The target was the helix-hairpin-helix DNA-binding motif class 1 domain-containing protein of Moraxella lincolnii.

Target sequence: MVVIIATINAMLTYTPLMLTSLLKSDCMQYDEQHRPMVNINRADEATLTTLEGIGSSKAQAIILYREMFGGFANVDELAKVKGIGQKTVDNNRDRLSVID

Starting antibody Fv, with the heavy chain (HC) and light chain (LC) each numbered sequentially: VH: EVQLVESGGGLIQPGGSLRLSCVVSGFTIRRYRISWIRQAPGKGLEWVSVINRAGKTYYADSVKGRFTISRDSSQNTLYLQMNSLRAEDTAVYYCARILGTLDAWGQGTLVTVSS VL: DIQMTQSPSPLSASVGDRVTITCQASQDIDNHVNWYQQKPGKAPKLLIHDASNLQAGVPSRFSGSGSGTDFTFTISSLQPEDIATYYCQQDDTQYMTFGGGTKVEIK

Predicted complex (target, then binder):
Amino acid sequence: MVVIIATINAMLTYTPLMLTSLLKSDCMQYDEQHRPMVNINRADEATLTTLEGIGSSKAQAIILYREMFGGFANVDELAKVKGIGQKTVDNNRDRLSVID
Amino acid sequence: EVQLVESGGGLIQPGGSLRLSCVVSGFTIRRYRISWIRQAPGKGLEWVSVINRAGKTYYADSVKGRFTISRDSSQNTLYLQMNSLRAEDTAVYYCARILGTLDAWGQGTLVTVSS
Amino acid sequence: DIQMTQSPSPLSASVGDRVTITCQASQDIDNHVNWYQQKPGKAPKLLIHDASNLQAGVPSRFSGSGSGTDFTFTISSLQPEDIATYYCQQDDTQYMTFGGGTKVEIK
């Protein structure tokens, strides 16, 4: 009982600031220089728009294409989507995947 | 090495049925769209059917309702069930992989529909 | 149904000639045209995808251009081994169609 009471008091005294700092620290752990991979068979519109040259309209076209054709077999098939050429694929290649 | 090998062609009478097979190697069949294309003797290429990665199927109007495309992922094999065959179905039948477009083709199997 | 009208057919040319084959789509298909070579008794072989992109291992004398409805395939200097029938094909939708083919012969 004493350990539980001491834990509750510490939480009441520090909880707002410590939780905020811990959440900020956890959010700051990802490497900003290594942007996350984008799985073009699974990523949502918001994630797709993080790709260079891909806005909301092109992201929606990617989603429509994968639903119509059953997904992408490799990253180069992204160039089959209307408004997306091979140059856009090559510019994003280090971030693109089709991993199931 | 990517390979597609068709089989099951032969001579059949009008109204008959035939099942074609396409055994693939060098890739996993479920990861690609795969199509059947045919060529009547001395004629051009005609698209027949496709199955996409999700298993959804599409058919040319000339074969819809008579032909069924399917696959067996455990055997890496594509099928074409052809029913109610007609003389105009006489052709060499190719299977082909779609990676962007029809990038790899088998050598074909001949189907002859004749009385 | 998207029709692909291919011309000329047939075509006779001399070794070293520039050969031009055209294909016209019945509606705008962006750059979704592919070109195939077929030799007698053989399966078709993909040469060019998406109007202008040369497939790996295909000689640079082959090229393609166009967008919308009008597409062109060119052999810059015809070689004896280029005797074949050439097909355009659209894949703008799941419902593909091929042109009628152009048989290229040496004079």
């Amino acid at each position: 009982m004493v350990v539980i009471i001491a834990t509750i008091n510490a939480m009441l005294t520090y909880t707002p600031l410590m939780l905020t700092s811990l959440l900020k620290s956890d959010c700051m752990q990802y490497d900003e220089q290594h942007r996350p991979m984008v799985n073009i068979n699974r990523a949502d519109e918001a994630t797709l728009t993080t790709l260079e040259g891909i806005g909301s309209s092109k992201a929606q076209a990617i989603i429509l294409y994968r639903e119509m054709f059953g997904g992408f077999a490799n990253v180069d098939e992204l160039a089959k989507v209307k408004g997306i050429g091979q140059k856009t694929v090559d510019n994003n290649r280090d971030r693109l995947s089709v991993i199931d | 090495e990517v390979q597609l090998v068709e089989s099951g062609g032969g001579l059949i009478q009008p109204g008959g049925s035939l099942r074609l097979s396409c055994v693939v190697s060098g890739f996993t069949i479920r990861r690609y769209r795969i199509s059947w294309i045919r060529q009547a003797p001395g004629k051009g290429l005609e698209w027949v059917s496709v199955i996409n990665r999700a298993g959804k199927t599409y058919y040319a109007d000339s074969v819809k309702g008579r032909f069924t495309i399917s696959r067996d992922s455990s055997q890496n094999t594509l099928y074409l069930q052809m029913n109610s065959l007609r003389a105009e179905d006489t052709a060499v039948y190719y299977c082909a992989r779609i990676l962007g477009t029809l990038d790899a083709w088998g050598q074909g199997t001949l189907v002859t529909v004749s009385s | 149904d998207i029709q692909m009208t291919q011309s000329p057919s047939p075509l006779s040319a001399s070794v070293g000639d520039r050969v031009t084959i055209t294909c016209q789509a019945s509606q705008d298909i962006d750059n979704h045209v592919n070109w195939y070579q077929q030799k007698p008794g053989k399966a078709p072989k993909l040469l060019i995808h998406d109007a202008s992109n040369l497939q790996a291992g295909v000689p640079s004398r082959f090229s393609g251009s166009g967008s919308g409805t009008d597409f062109t395939f060119t052999i810059s200097s015809l070689q004896p081994e280029d005797i074949a029938t050439y097909y355009c094909q659209q894949d703008d939708t799941q419902y593909m169609t091929f042109g009628g083919g152009t048989k290229v012969e040496i004079k």

All structures and effects on binding described here were computed, not measured in experiments.

## Variant 1: HC Arg33

The starting design served as the reference. HC arginine 33, which packed against target Phe69 from CDR-H1, was mutated to tyrosine. The predicted effect on affinity was strongly detrimental. No reliable binding pose emerged, perhaps because a rigid ring could not lie against Phe69 as the flexible, positively charged arginine had.

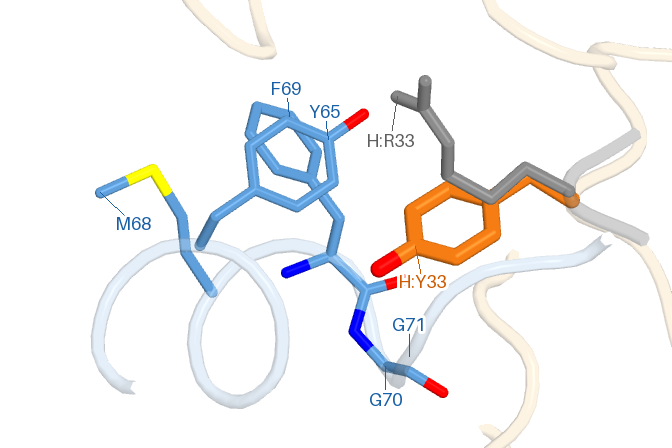
HC arginine 33 (gray) to tyrosine (orange), overlaid on the reference pose near target Tyr65 and Phe69 (blue). These views use one predicted model apiece and draw its polar contacts as dashes; the text follows the consensus of the predictions, so the two can differ.

## Variant 2: HC Arg53

HC arginine 53, in CDR-H2, became tyrosine. The arginine had packed along the target's Gly70–Phe72 loop, hydrogen-bonded to the backbone of Gly70 and Phe72, and formed a salt bridge with target Asp100. Due to this mutation, the modelled interaction was severely undermined. The complex was left uncertain, probably because tyrosine lacks arginine's charge and multiple hydrogen-bond donors.

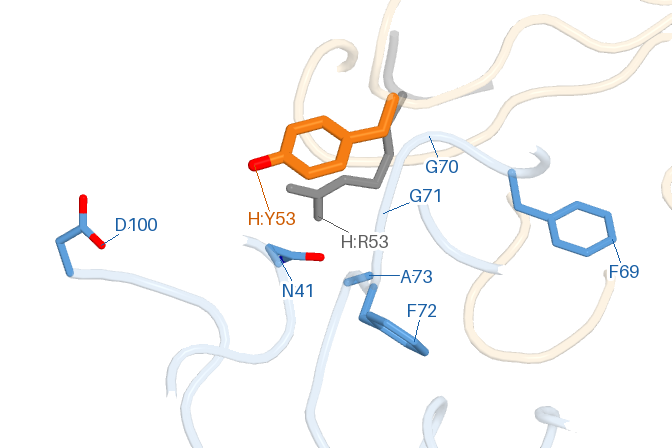
HC arginine 53 to tyrosine, with target Gly70, Phe72 and Asp100.

## Variant 3: HC Arg53 and LC Gln94

The loop-binding HC arginine 53 was changed to glycine, and LC glutamine 94, which lay against target Phe69 from CDR-L3, to tryptophan. What the pair produced was weaker predicted binding, with no dependable pose. The missing arginine contacts or the added bulk could each have been responsible.

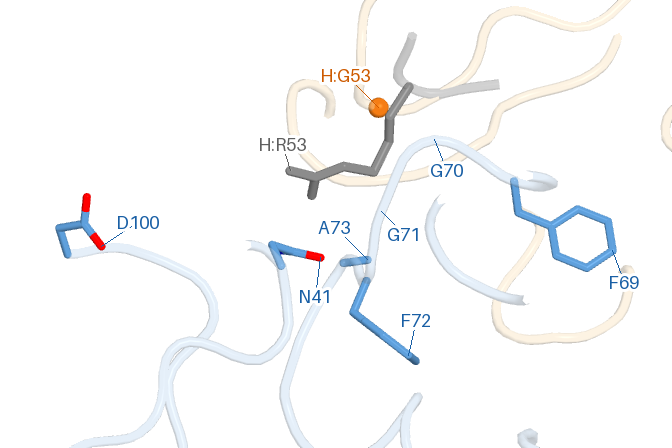
HC arginine 53 to glycine, with target Gly70, Phe72 and Asp100.

## Variant 4: HC Arg31 and LC His32

HC arginine 31, which grazed target Ala73, became lysine. LC histidine 32, hydrogen-bonded to the backbone of target Lys80, became tyrosine. The computed effect on affinity was detrimental, and the binding mode was unresolved. A longer ring may have disrupted the backbone bond, though neither mutation was tested alone.

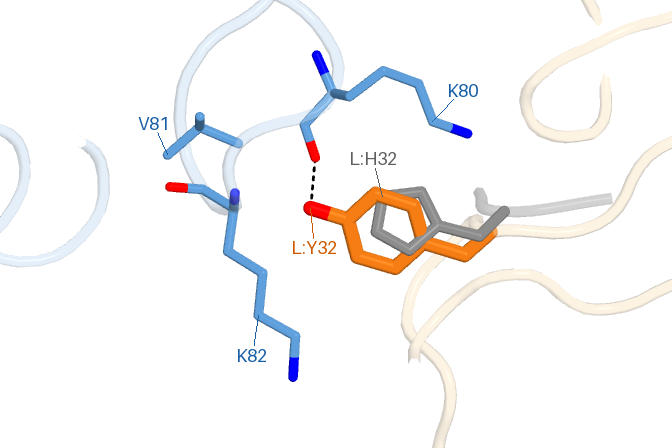
LC histidine 32 to tyrosine, with target Lys80, Val81 and Lys82.

## Variant 5: HC Arg53 and LC Gln94

HC arginine 53, on the target's Gly70–Phe72 loop, was mutated to valine, and LC glutamine 94, on target Phe69, to phenylalanine. Due to these mutations, the predicted interaction was badly undermined, and the antibody could not be placed with confidence. Every replacement of Arg53 had removed its hydrogen-bonding guanidinium group, a plausible common cause.

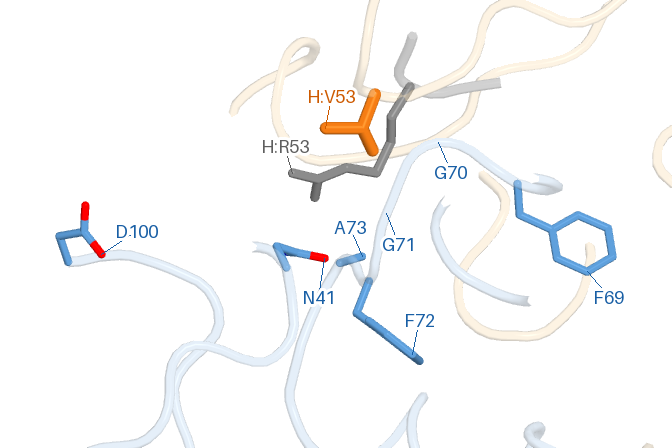
HC arginine 53 to valine, with target Gly70, Phe72 and Asp100.

## Variant 6: HC Asn52

HC asparagine 52, a CDR-H2 residue resting on target Phe69, became serine. What this produced was much weaker predicted binding, without a trustworthy pose. Serine may have been too short to fill the space or support the surrounding antibody loop.

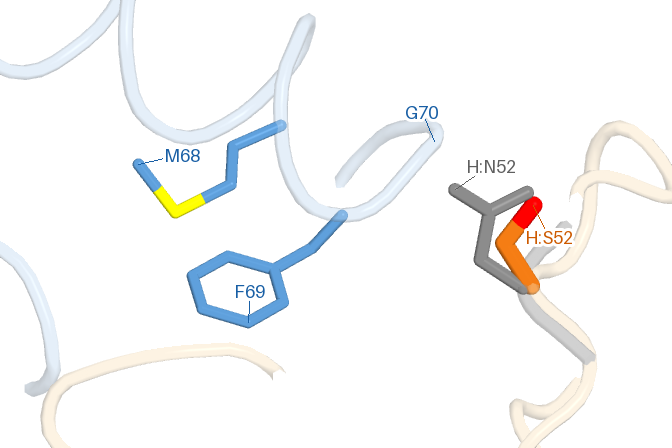
HC asparagine 52 to serine, with target Met68, Phe69 and Gly70.

## Variant 7: HC Arg31 and LC Asp30

HC arginine 31 was changed to leucine and LC aspartate 30 to asparagine. They had only brushed target Ala73 and Lys82, respectively. The expected effect on affinity was highly detrimental, and the pose was uncertain. Such faint contacts did not explain the loss, although both mutations removed a charge.

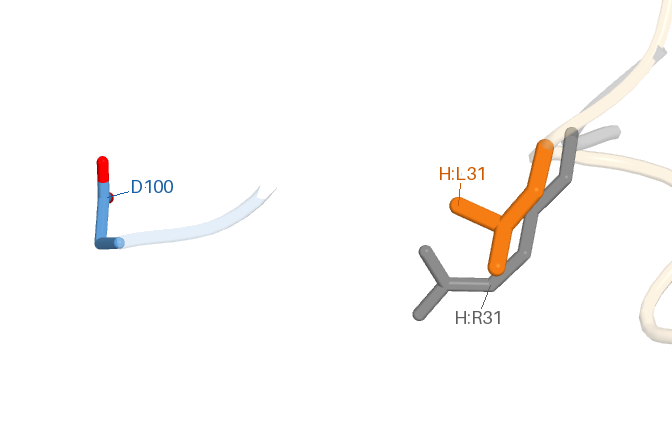
HC arginine 31 to leucine, with target Asp100.

## Variant 8: HC Tyr58

HC tyrosine 58, in light contact with target Met68, became glutamate. Due to this mutation, the computed interaction was undermined. No convincing complex formed, possibly because a carboxylate made a poor neighbor for the nonpolar methionine.

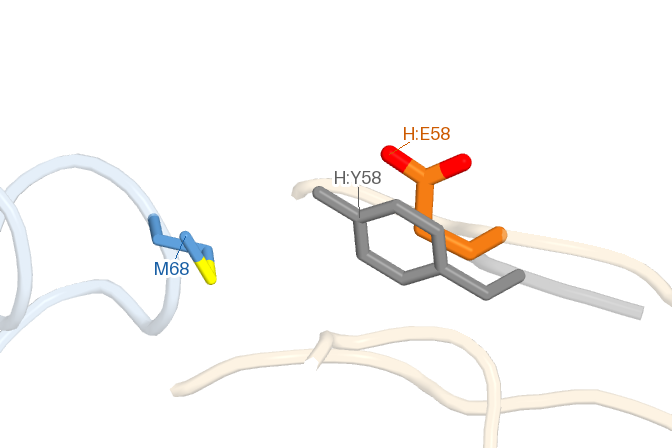
HC tyrosine 58 to glutamate, with target Met68.

## Variant 9: HC Arg33

HC arginine 33, which packed on target Phe69, was mutated to glutamate. What the charge reversal produced was far weaker predicted binding, with no settled pose. Like tyrosine, glutamate lacked the long, cationic side chain that seemed to suit this spot, and nearby target Glu77 may also have repelled it.

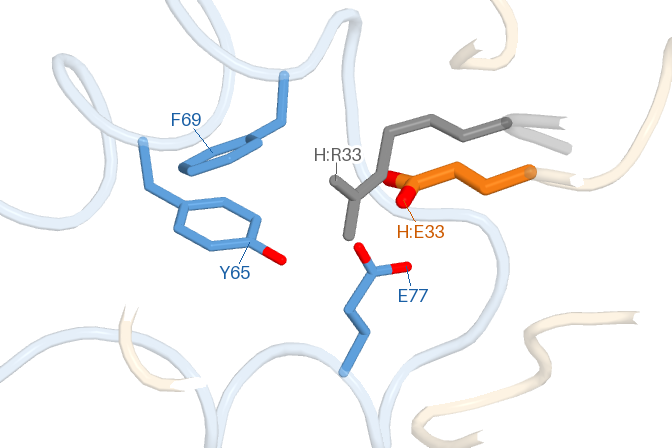
HC arginine 33 to glutamate, with target Tyr65, Phe69 and Glu77.

## Variant 10: HC Ala54

HC alanine 54, in CDR-H2 and just within reach of target Gly70, became arginine. The predicted effect on affinity was beneficial, and this variant became the reference. Arg54 packed on Gly70 and formed a salt bridge with target Glu67, while LC Asp50 gained packing against target Lys80. The longer side chain probably helped by reaching surface that alanine had left unused.

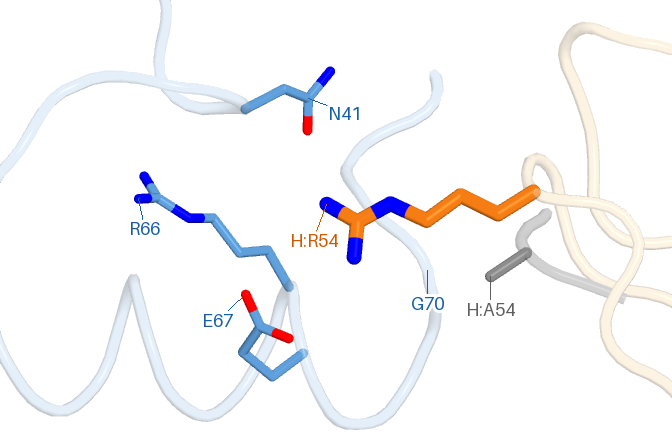
HC alanine 54 to arginine, with target Glu67 and Gly70.

## Variant 11: HC Tyr32 and HC Gly100

HC tyrosine 32, packed on target Ala73, was changed to glutamate. HC glycine 100, whose CDR-H3 backbone hydrogen-bonded to target Glu77 and Lys80, was changed to asparagine. Due to the pair, the modelled interaction was undermined. Glu32 made no lasting contact, and Asn100 kept only the Lys80 bond. HC Arg53 left target Phe72 for Gly71 and Glu77. The new bonds apparently did not repay the losses, but the two mutations could not be judged separately.

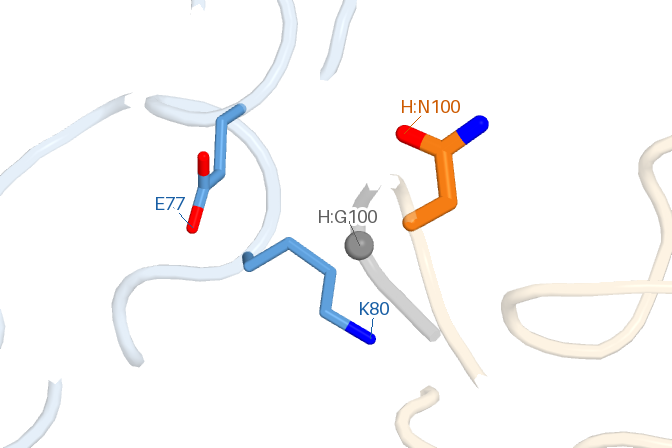
HC glycine 100 to asparagine, with target Glu77 and Lys80.

## Variant 12: LC Asp50

LC aspartate 50, in CDR-L2, became lysine. The aspartate had packed against target Lys80 and formed a salt bridge with it. What this produced was drastically weaker predicted binding, with no credible pose. An attraction had most likely turned into repulsion between two lysines.

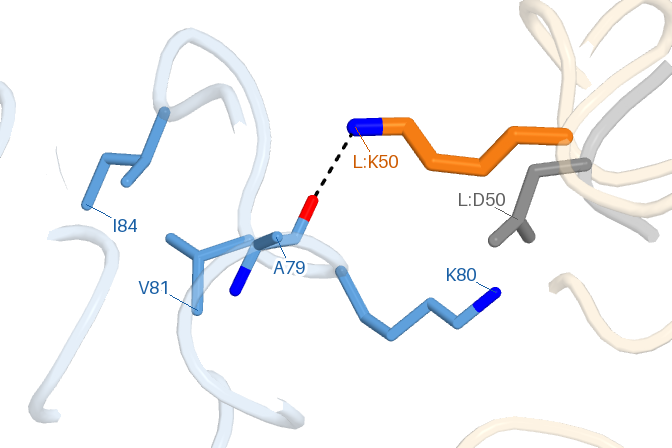
LC aspartate 50 to lysine, with target Lys80 and Val81.

## Variant 13: LC Gln94

LC glutamine 94 was mutated to proline. In the reference, it packed on target Phe69 and hydrogen-bonded to the backbone of target Met68. The computed effect on affinity was strongly beneficial, making this the new reference. Pro94 packed on both residues, HC Tyr58 now bonded to the Met68 backbone, and HC Arg54 to that of target Arg66, despite their like charges. Proline's compact ring probably fitted this hydrophobic patch and stiffened CDR-L3, advantages that the earlier tryptophan and phenylalanine may have lacked.

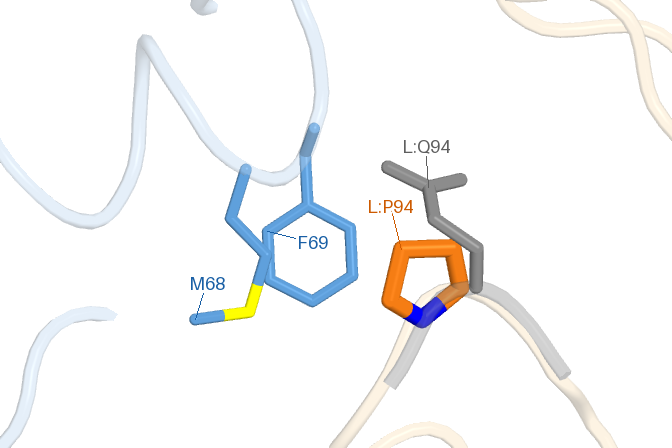
LC glutamine 94 to proline, with target Met68 and Phe69.

## Variant 14: HC Asn52 and HC Leu99

HC asparagine 52, now packed on target Phe69 and Gly70, became aspartate. HC leucine 99, lying against target Glu77 from CDR-H3, became serine. Due to these mutations, the predicted interaction was reinforced, and both were carried into the reference.

Ser99 hydrogen-bonded to target Asn74, whereas Asp52 only skimmed Phe69 and Gly70. HC Arg53 gained a bond to the Gly70 backbone and packing on Gly71, while HC Arg54 lost its Arg66 contacts and Glu67 salt bridge. Serine may have suited the polar surface better than leucine, and aspartate preserved asparagine's shape as the earlier serine at 52 had not. Neither could be credited alone.

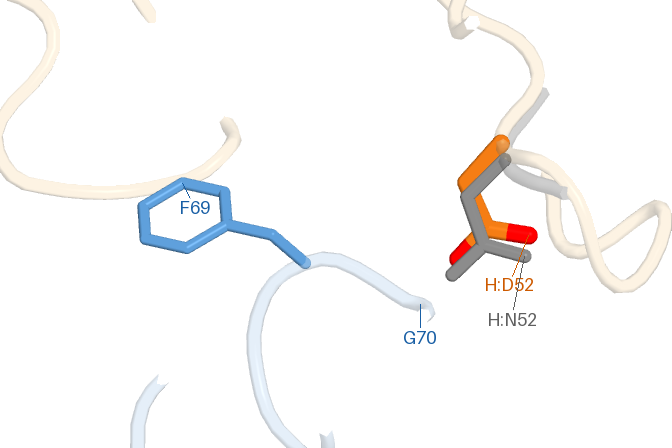
HC asparagine 52 to aspartate, with target Phe69 and Gly70.

## Variant 15: HC Gly100 and LC Asp92

HC glycine 100, backbone-bonded to target Glu77 and Lys80, was changed to leucine. LC aspartate 92, at the fringe of target Met68 and Phe69, was changed to tyrosine. What they produced was essentially unaltered predicted binding, so the reference stood. Leu100 packed on target Asp76 and Glu77 but retained only the Lys80 bond, Tyr92 stayed peripheral, and HC Arg53 lost contact with target Gly70 and Gly71. Gains and losses seemingly cancelled.

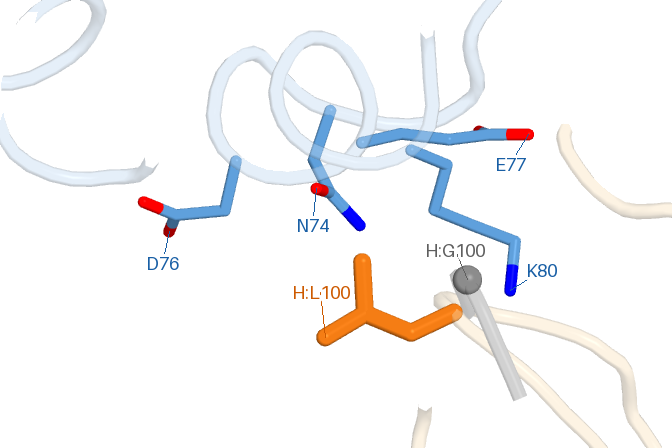
HC glycine 100 to leucine, with target Asp76, Glu77 and Lys80.

## Variant 16: LC Asp92

LC aspartate 92, marginally touching target Met68 and Phe69, became tyrosine on its own. No appreciable effect on affinity was expected, and the mutation was not kept. Tyr92 was probably too distant for its ring to matter. Elsewhere, LC Asp30 gained a salt bridge with target Lys82, while LC His32 lost its bond to target Lys80.

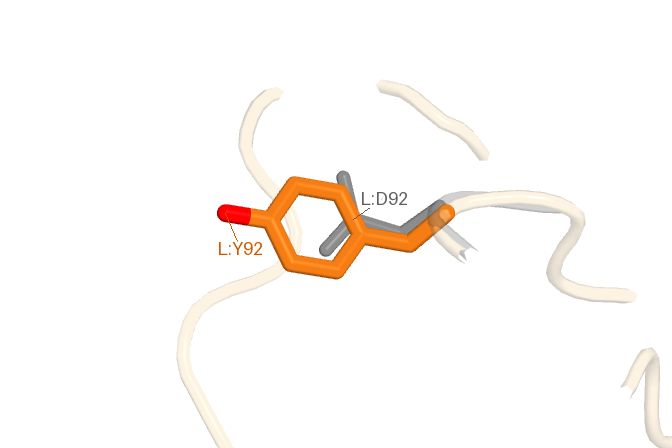
LC aspartate 92 to tyrosine, with no target residue near enough to be drawn.

## Variant 17: HC Ile34 and HC Gly100

HC isoleucine 34, which had no stable target contact, was mutated to valine, and HC glycine 100, bonded to target Glu77 and Lys80, to leucine. The modelled interaction was largely undisturbed, and the reference remained. Val34 stayed out of the interface, while Leu100 again traded the Glu77 bond for packing. HC Arg54 regained its salt bridge with target Glu67, but HC Ser99 lost its bond to target Asn74, suggesting another even exchange.

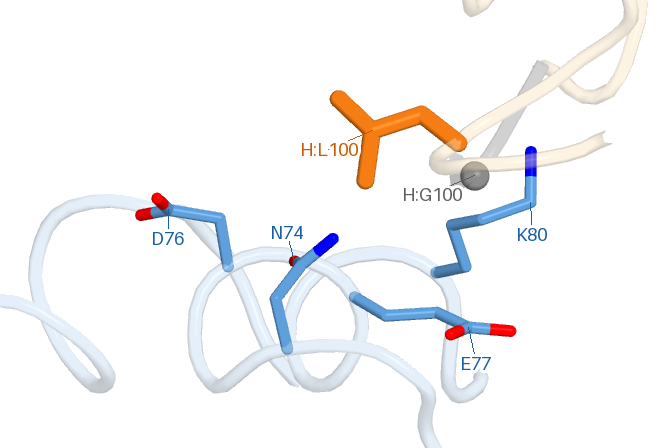
HC glycine 100 to leucine, with target Asn74, Glu77 and Lys80.

## Variant 18: HC Arg33 and LC Asp92

HC arginine 33, against target Phe69, became methionine, and LC aspartate 92, at the edge of target Met68 and Phe69, became tryptophan. What the pair produced was weaker predicted binding. Met33 still packed on Phe69 and Trp92 remained peripheral, so the contacts did not explain the decline. Since position 92 had tolerated tyrosine, losing arginine's charge was the likelier cause, though this was not isolated.

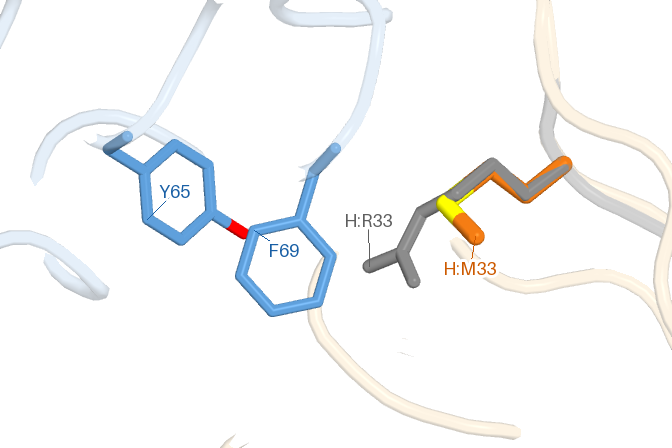
HC arginine 33 to methionine, with target Tyr65 and Phe69.

## The best design and what the target favored

Variant 14 was the best design, with a confidently modelled interface and far tighter predicted binding than the start. It combined HC alanine 54 to arginine, asparagine 52 to aspartate and leucine 99 to serine with LC glutamine 94 to proline.

Final sequence: VH: EVQLVESGGGLIQPGGSLRLSCVVSGFTIRRYRISWIRQAPGKGLEWVSVIDRRGKTYYADSVKGRFTISRDSSQNTLYLQMNSLRAEDTAVYYCARISGTLDAWGQGTLVTVSS VL: DIQMTQSPSPLSASVGDRVTITCQASQDIDNHVNWYQQKPGKAPKLLIHDASNLQAGVPSRFSGSGSGTDFTFTISSLQPEDIATYYCQQDDTPYMTFGGGTKVEIK

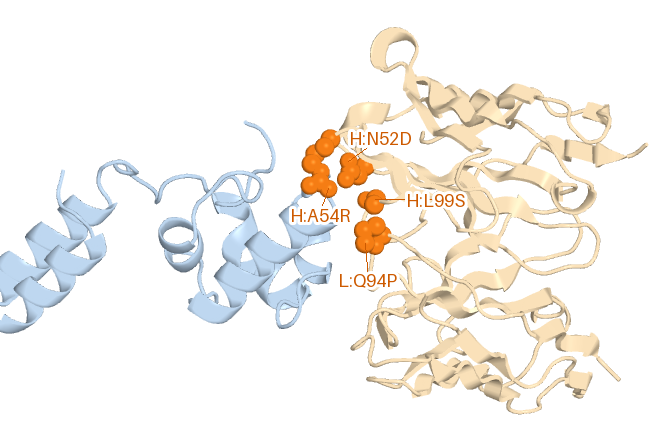
The final complex, with the target in pale blue, the antibody in pale orange and the mutated side chains as orange spheres.

The predictions favored covering target Met68 and Phe69 with a compact proline at LC 94, while keeping arginine on Phe69 at HC 33. The target's Glu67–Phe72 stretch suited long hydrogen-bond donors, arginines at HC 53 and 54, which ended up bonding to its backbone without their earlier salt bridges. Target Lys80 called for acidic partners, LC Asp50 and Asp91, alongside hydrogen bonds from LC His32 and the HC Gly100 backbone. HC Tyr32 covered target Ala73, and a small polar side chain at HC 99, introduced together with HC Asp52, engaged target Asn74.

The models disfavored replacing HC Arg33 or Arg53, shortening HC 52 to serine, placing glutamate at HC 58 beside target Met68, and facing target Lys80 with a positive charge. Extra bulk at LC 92 or HC 100 brought no predicted gain.